# Fitting a minibinder to a DUF3135 protein

An arginine sits on a helix of this *Corallococcus* DUF3135 domain-containing protein, placing a positive charge right beside a greasy patch of phenylalanine and leucine. A 63-residue minibinder, made of two helices and a connecting loop, was modelled against that mixed surface.

Target sequence: MPMPPAYERLEAIEDLLEEHRLLIHEQLATLSWQEVALVFQAEQAAKAKTPSEKEAAPRVSLALAAYQDFTRRLLLTYRHYEQGLRERLAALTPEAP

Starting binder: MSNKELYDRLLEEFNEVDDEIDEAAERNGGSITPEQFQDFSRRGSEIMARIIEALPRIMNEDR

A model of the two together, with the target as the first chain:
Amino acid sequence: MPMPPAYERLEAIEDLLEEHRLLIHEQLATLSWQEVALVFQAEQAAKAKTPSEKEAAPRVSLALAAYQDFTRRLLLTYRHYEQGLRERLAALTPEAP
Amino acid sequence: MSNKELYDRLLEEFNEVDDEIDEAAERNGGSITPEQFQDFSRRGSEIMARIIEALPRIMNEDR
């Protein structure tokens, strides 16, 4: 597949950066919500009365913790990718010193 | 398949996607591509939604 001209690659990178801003915003909001959900779940687990509720509570807690770890991992890998995008941008549009 | 078994299976699937992120990042020097980021996010959230939906059904089965 032929490589697009430099100006089209710049537009593509800018579009990707805008899409990433939206995705990062969603992931940060998700991470914040997960923290609230984990606190709420800890309170609900302490209030569990029936054997069914006591059995289910660790499953809910485990799922929320796993989702938070997953979300954190996605955010960390984006920070490394952003550095790569800046390098590509610099190579296409070198600035005067 | 019982709802408990479904929960266990779904959690295994979720953890497999999480492992794929680590593996993809290692192959790419600690980062993933935008397509991978979007794909992992979508896959993870879809599996988690199914896990959350299964939990009330587990509790109702015990009744």

All structures and binding effects here are computed estimates that await experimental testing. In each round, a script mutated the best binder so far, called the parent, and the variant was compared with it.

## Round 1: p.Ser45Thr

As far as predicted binding went, p.Ser45Thr was neutral. Ser45, on the binder's second helix, only grazed target Tyr67, and threonine did the same despite its extra methyl group. The starting design remained the parent.

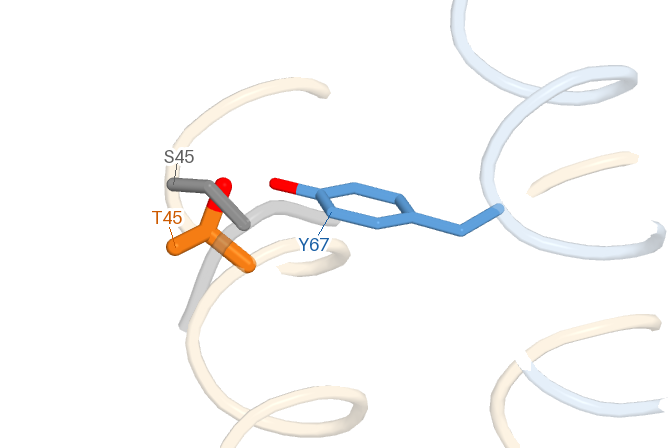
The p.Ser45Thr site beside target Tyr67, with the old side chain in gray, the new one in orange and the target in blue. Each close-up shows one of several predicted models, with close polar atoms joined by dashes; the description keeps to bonds found in a majority of the models.

## Round 2: p.Met48Leu

For p.Met48Leu, the predicted outcome was a large loss of affinity. Met48, on the second helix, had rested against target Ala63 and Tyr67, whereas the variant could not be placed reliably and was dropped. Leucine is also hydrophobic, so shape may have been the issue.

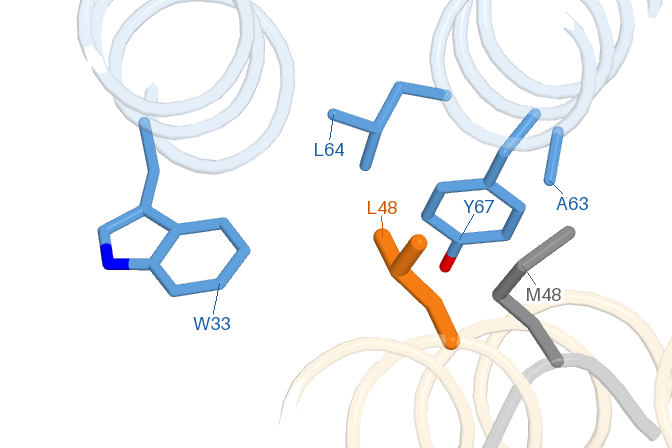
The p.Met48Leu site with target Trp33, Ala63, Leu64 and Tyr67.

## Round 3: p.Lys4Glu/p.Ile58Tyr

Relative to the parent, p.Lys4Glu/p.Ile58Tyr did essentially nothing to modelled binding. On the first helix, Lys4 had formed a salt bridge with target Glu55. Glu4 put a like charge there but also leaned on target Arg59, perhaps compensating. Binder position 58 lost its faint contact with that arginine. Neither mutation was kept.

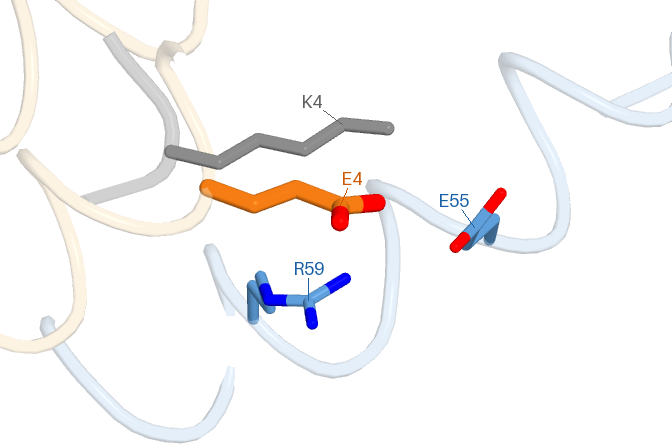
The p.Lys4Glu site with target Glu55 and Arg59.

## Round 4: p.Lys4Arg/p.Phe40Met/p.Met48Arg/p.Leu55Arg

According to the prediction, p.Lys4Arg/p.Phe40Met/p.Met48Arg/p.Leu55Arg made the binder far worse at holding the target. No dependable complex emerged, and the parent stayed. Position 4 kept its charge, but Phe40 had covered target Leu74, Met48 target Ala63 and Tyr67, and Leu55 target Arg59 and Val60. Charging the last two hydrophobic positions was plausibly costly, though no mutation was isolated.

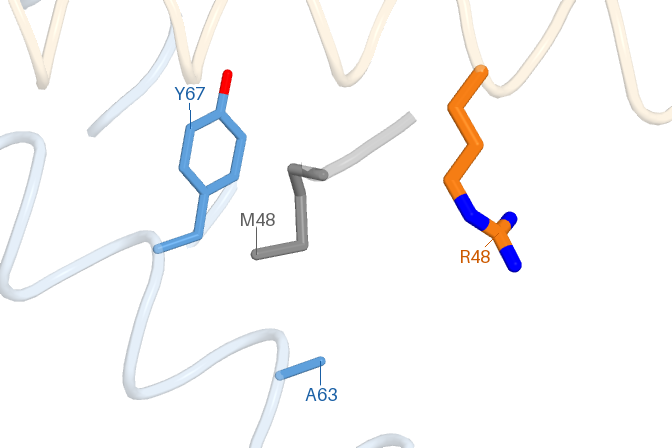
The p.Met48Arg site, laid onto the parent's pose, with target Ala63 and Tyr67.

## Round 5: p.Pro34Asn/p.Met59Ala

For computed binding, p.Pro34Asn/p.Met59Ala was beneficial. At the start of the second helix, Pro34 had touched only target Tyr81. Asn34 kept that contact, reached target Leu23 and hydrogen-bonded to target Glu19 and Tyr78, a job suited to an amide that can both donate and accept.

At the helix's other end, Ala59 largely gave up methionine's packing against target Glu53 and Ala56. The new hydrogen bonds offer a likely explanation, but the mutations were only tested together. Both entered the new parent.

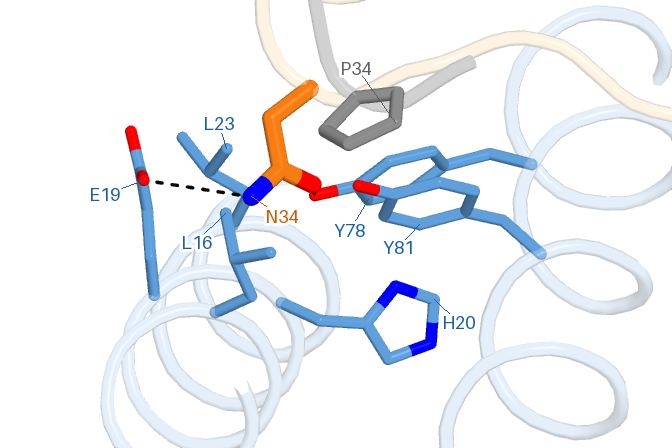
The p.Pro34Asn site with target Glu19, Leu23, Tyr78, Tyr81 and their neighbours.

## Round 6: p.Asp18Trp/p.Asp62Ser

The prediction for p.Asp18Trp/p.Asp62Ser was a steep drop in affinity. On the first helix, Trp18 lay against target Asp69, Phe70 and Arg73 but lacked aspartate's salt bridge to the arginine. Near the binder's end, Ser62 lost the hydrogen bonds Asp62 had made to target Thr50 and Ser52. Binder Lys4's salt bridge vanished too, so lost polar contacts may have outweighed the added packing. The pair was discarded.

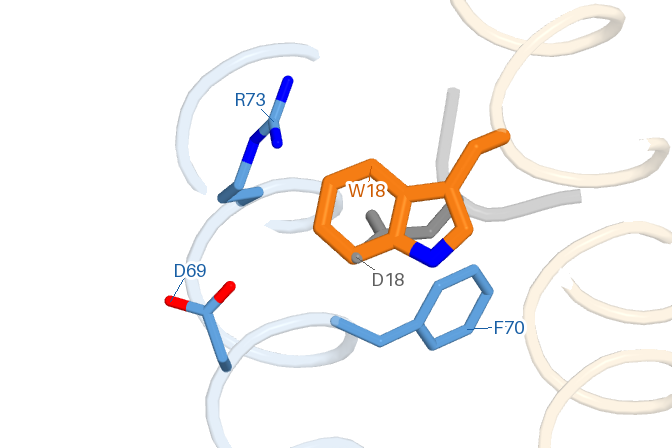
The p.Asp18Trp site with target Asp69, Phe70 and Arg73.

## Round 7: p.Ser31Phe/p.Phe37Trp

What p.Ser31Phe/p.Phe37Trp did to predicted binding was reduce it sharply. Both larger residues kept their partners: target His80 and Tyr81 for Phe31 in the loop, and target Leu23, Gln27, Leu74 and Tyr78 for Trp37 on the second helix. However, binder Asn34 and Gln38 came away from target Leu23, and binder Ile21 from target Thr77. The bulk may have wedged the surfaces apart, and the parent was retained.

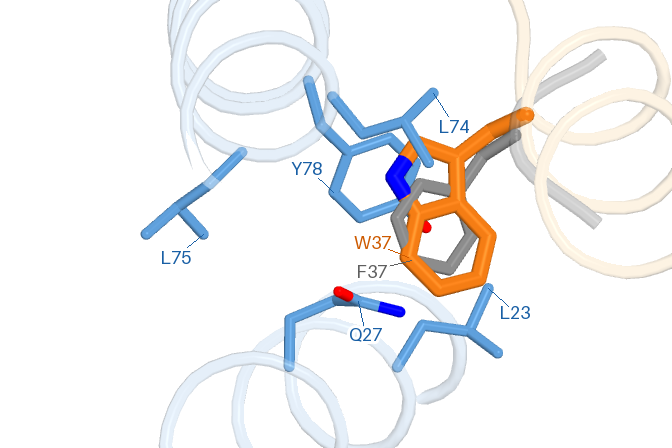
The p.Phe37Trp site with target Leu23, Gln27, Leu74, Leu75 and Tyr78.

## Round 8: p.Phe14Leu/p.Ser31Ala/p.Met48Ile/p.Ile52Arg

The binder was predicted to hold the target better with p.Phe14Leu/p.Ser31Ala/p.Met48Ile/p.Ile52Arg. On the first helix, Leu14 kept target Ala66 and Phe70 but lost Tyr67, while Ile48 kept target Tyr67 but lost Ala63. Ala31 had the same partners as serine, and Arg52, like the isoleucine before it, found no lasting partner. These contacts do not explain the gain. All four mutations were carried forward.

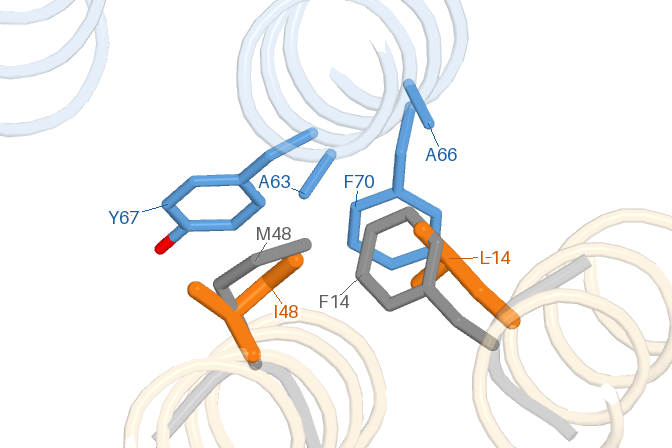
The p.Phe14Leu/p.Met48Ile sites with target Ala63, Ala66, Tyr67 and Phe70.

## Round 9: p.Phe37Ser

In terms of expected binding, p.Phe37Ser was severely detrimental. Phe37 had nestled among target Leu23, Gln27, Leu74 and Tyr78, and without it the binder had no convincing placement. A small polar serine probably left that mostly hydrophobic pocket empty. Phenylalanine stayed.

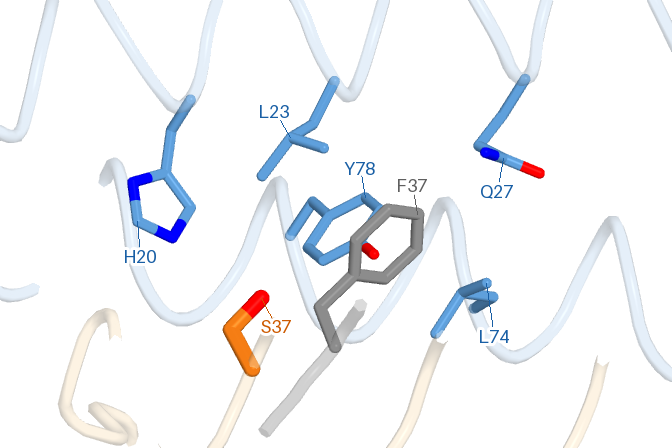
The p.Phe37Ser site with target His20, Leu23, Gln27, Leu74 and Tyr78.

## Round 10: p.Ala31Leu/p.Gln38His

For p.Ala31Leu/p.Gln38His, the computed result was a large loss of affinity. Ala31 had sat against target His80 and Tyr81, and Gln38 against target Leu23. The variant's position was too uncertain to read new contacts. Crowding at the loop would fit round 7, but histidine could equally have been responsible. Neither was kept.

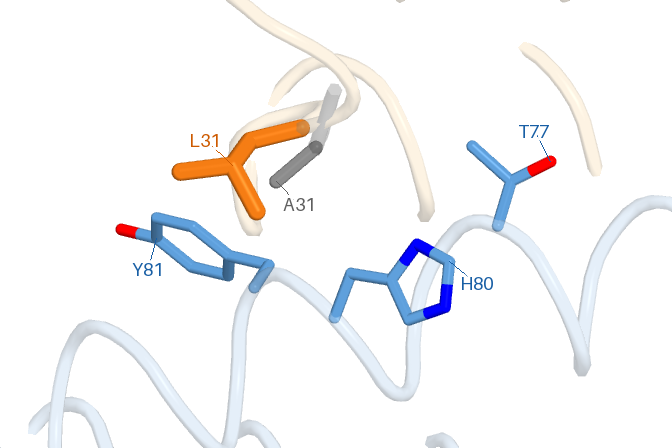
The p.Ala31Leu site with target Thr77, His80 and Tyr81.

## Round 11: p.Asp18Ser

Compared with the parent, p.Asp18Ser improved modelled binding. Serine gave up the salt bridge to target Arg73 and simply rested against it, while neighbouring binder Asp19 took up the charge pairing. Binder Ile21 also gained contact with that arginine, and binder Ala25 with target Thr77. The smaller residue may have let the helix settle more snugly. This variant became the parent.

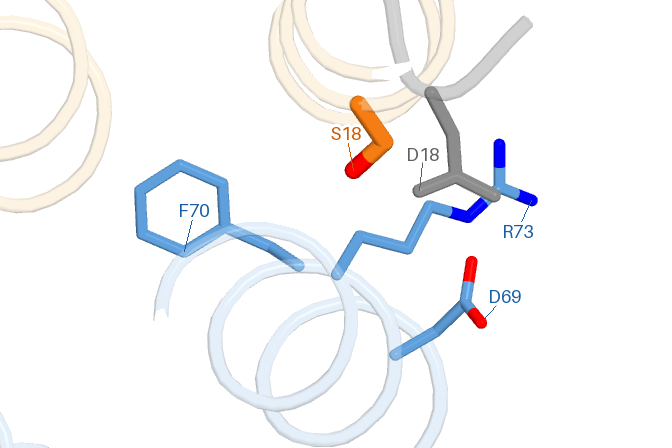
The p.Asp18Ser site with target Asp69, Phe70 and Arg73.

## Round 12: p.Ser18Met/p.Ala31Ser/p.Asn34His/p.Arg52Ile

By the prediction, p.Ser18Met/p.Ala31Ser/p.Asn34His/p.Arg52Ile left the binder with a far weaker hold. In the current parent, Arg52 hydrogen-bonded to target Gln34 and Gln41, which isoleucine could not do. His34 still bonded to target Glu19 and Tyr78 but packed less widely, and Ser31 lost target Tyr81. Met18 touched more of the target, yet binder Asp19's salt bridge disappeared. Any of these could have mattered, and the set was dropped.

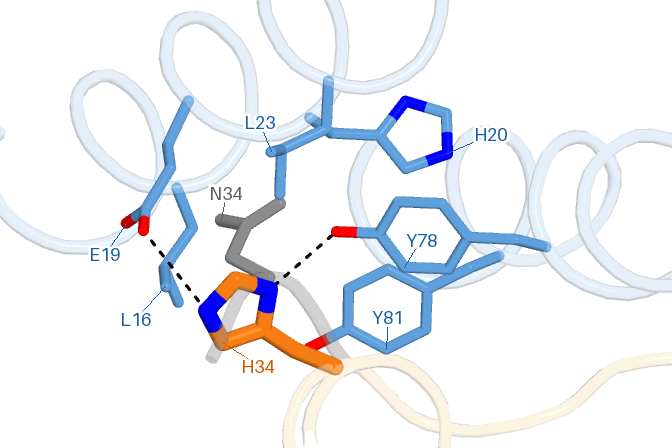
The p.Asn34His site with target Leu16, Glu19, His20, Leu23, Tyr78 and Tyr81.

## Round 13: p.Gln38Glu/p.Arg52Glu

As for predicted binding, p.Gln38Glu/p.Arg52Glu was strongly detrimental. No trustworthy arrangement was found, and the parent stood. Glu38 may have brought an unwelcome charge beside target Leu23, while Glu52 lacked arginine's reach and its hydrogen-bond donors for target Gln34 and Gln41.

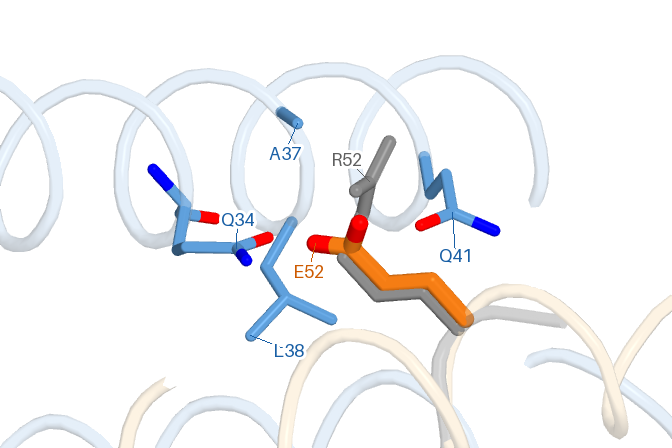
The p.Arg52Glu site, laid onto the parent's pose, with target Gln34, Ala37, Leu38 and Gln41.

## Round 14: p.Ile32Asn/p.Asn34Phe/p.Phe40Ile/p.Arg52Leu

With p.Ile32Asn/p.Asn34Phe/p.Phe40Ile/p.Arg52Leu, predicted affinity fell heavily. In the loop, Ile32 had lain against target Thr77 and Tyr78 and shared a backbone hydrogen bond with the threonine. Asn32 held neither. Phe34 traded asparagine's hydrogen bonds for packing against target His20 and Leu23, Leu52 disengaged, and binder position 40 remained marginal. Polarity was probably mismatched in several places, and nothing was kept.

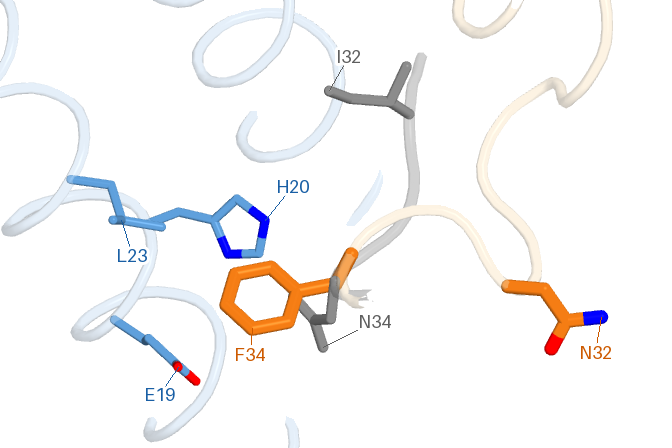
The p.Asn34Phe/p.Ile32Asn sites, with the parent laid onto the new pose, beside target Glu19, His20 and Leu23.

## Round 15: p.Ile32Met/p.Gln38Ser/p.Arg52Gln/p.Leu55Val

The effect of p.Ile32Met/p.Gln38Ser/p.Arg52Gln/p.Leu55Val was to reduce computed binding greatly. Met32 touched target Leu74 and Thr77 without the backbone bond, and nearby binder Asn34 lost target Tyr78. Ser38 scarcely reached target Leu23, Gln52 had no stable partner, and Val55 exchanged target Val60 for Ala56. These losses may have added up, and the parent was unchanged.

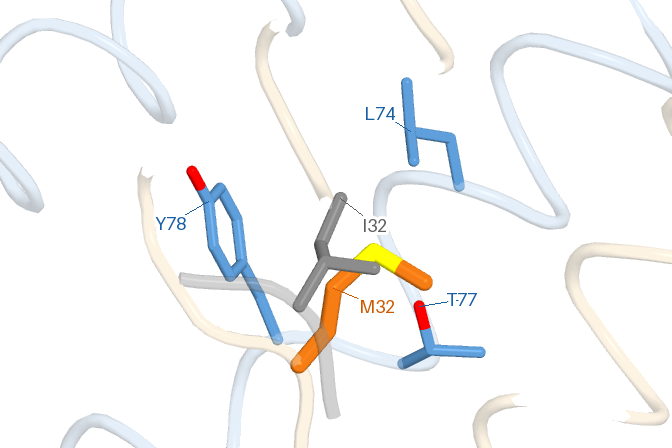
The p.Ile32Met site with target Leu74, Thr77 and Tyr78.

## Round 16: p.Phe40Ile/p.Leu55Arg

According to the prediction, p.Phe40Ile/p.Leu55Arg made the binder much worse at holding the target. The variant had no well-defined binding position and was dropped. Phe40 had only brushed target Phe70 and Leu74, whereas Leu55 had pressed against target Arg59 and Val60. Repulsion between arginines would fit both this round and round 4, though p.Leu55Arg was never tried alone.

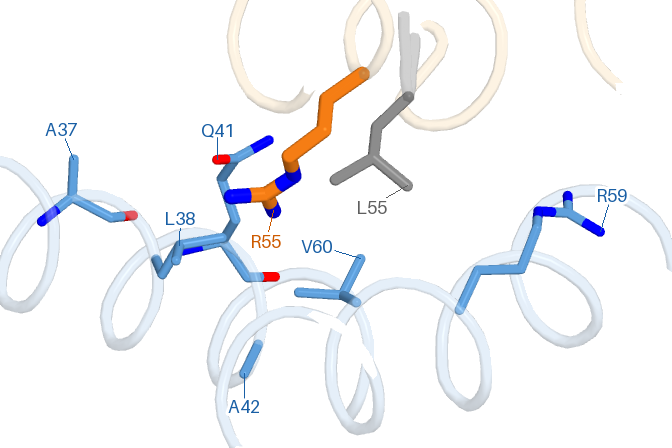
The p.Leu55Arg site, laid onto the parent's pose, with target residues including Leu38, Gln41, Arg59 and Val60.

## What this target wants from a binder

The best design came from round 11 and was predicted to bind far better than the start. It carried p.Phe14Leu/p.Asp18Ser/p.Ser31Ala/p.Pro34Asn/p.Met48Ile/p.Ile52Arg/p.Met59Ala.

Final binder: MSNKELYDRLLEELNEVSDEIDEAAERNGGAITNEQFQDFSRRGSEIIARIREALPRIANEDR

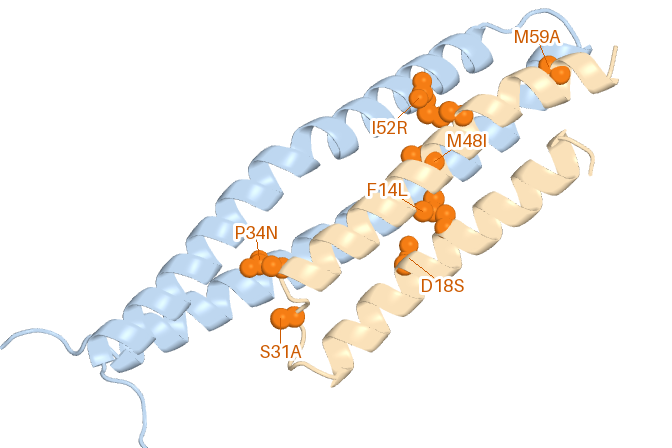
The final complex, with the target in pale blue, the binder in pale orange and side chains that differ from the start as orange spheres.

The predictions favor a hydrophobic interface with well-placed polar partners. On the binder's first helix, Leu14, Val17 and Ile21 covered target Phe70, while a small Ser18 sat against target Arg73 and binder Asp19 and Asp22 paired with its charge. In the loop, they favor a small residue at 31 and isoleucine at 32.

On the second helix, they favor phenylalanine at 37 between target Leu23 and Leu74, asparagine at 34 for target Glu19 and Tyr78, and glutamine at 38. Farther along, they favor hydrophobic Ile48 and Leu55, with Arg52 reaching target Gln34 and Gln41.

Single mutations argued against serine at binder position 37 and leucine at 48. With less certainty, since the mutations came in groups, the predictions also disfavor extra bulk at 18, 31 and 37, positive charge at 48 and 55, and replacing Asn34 or Arg52.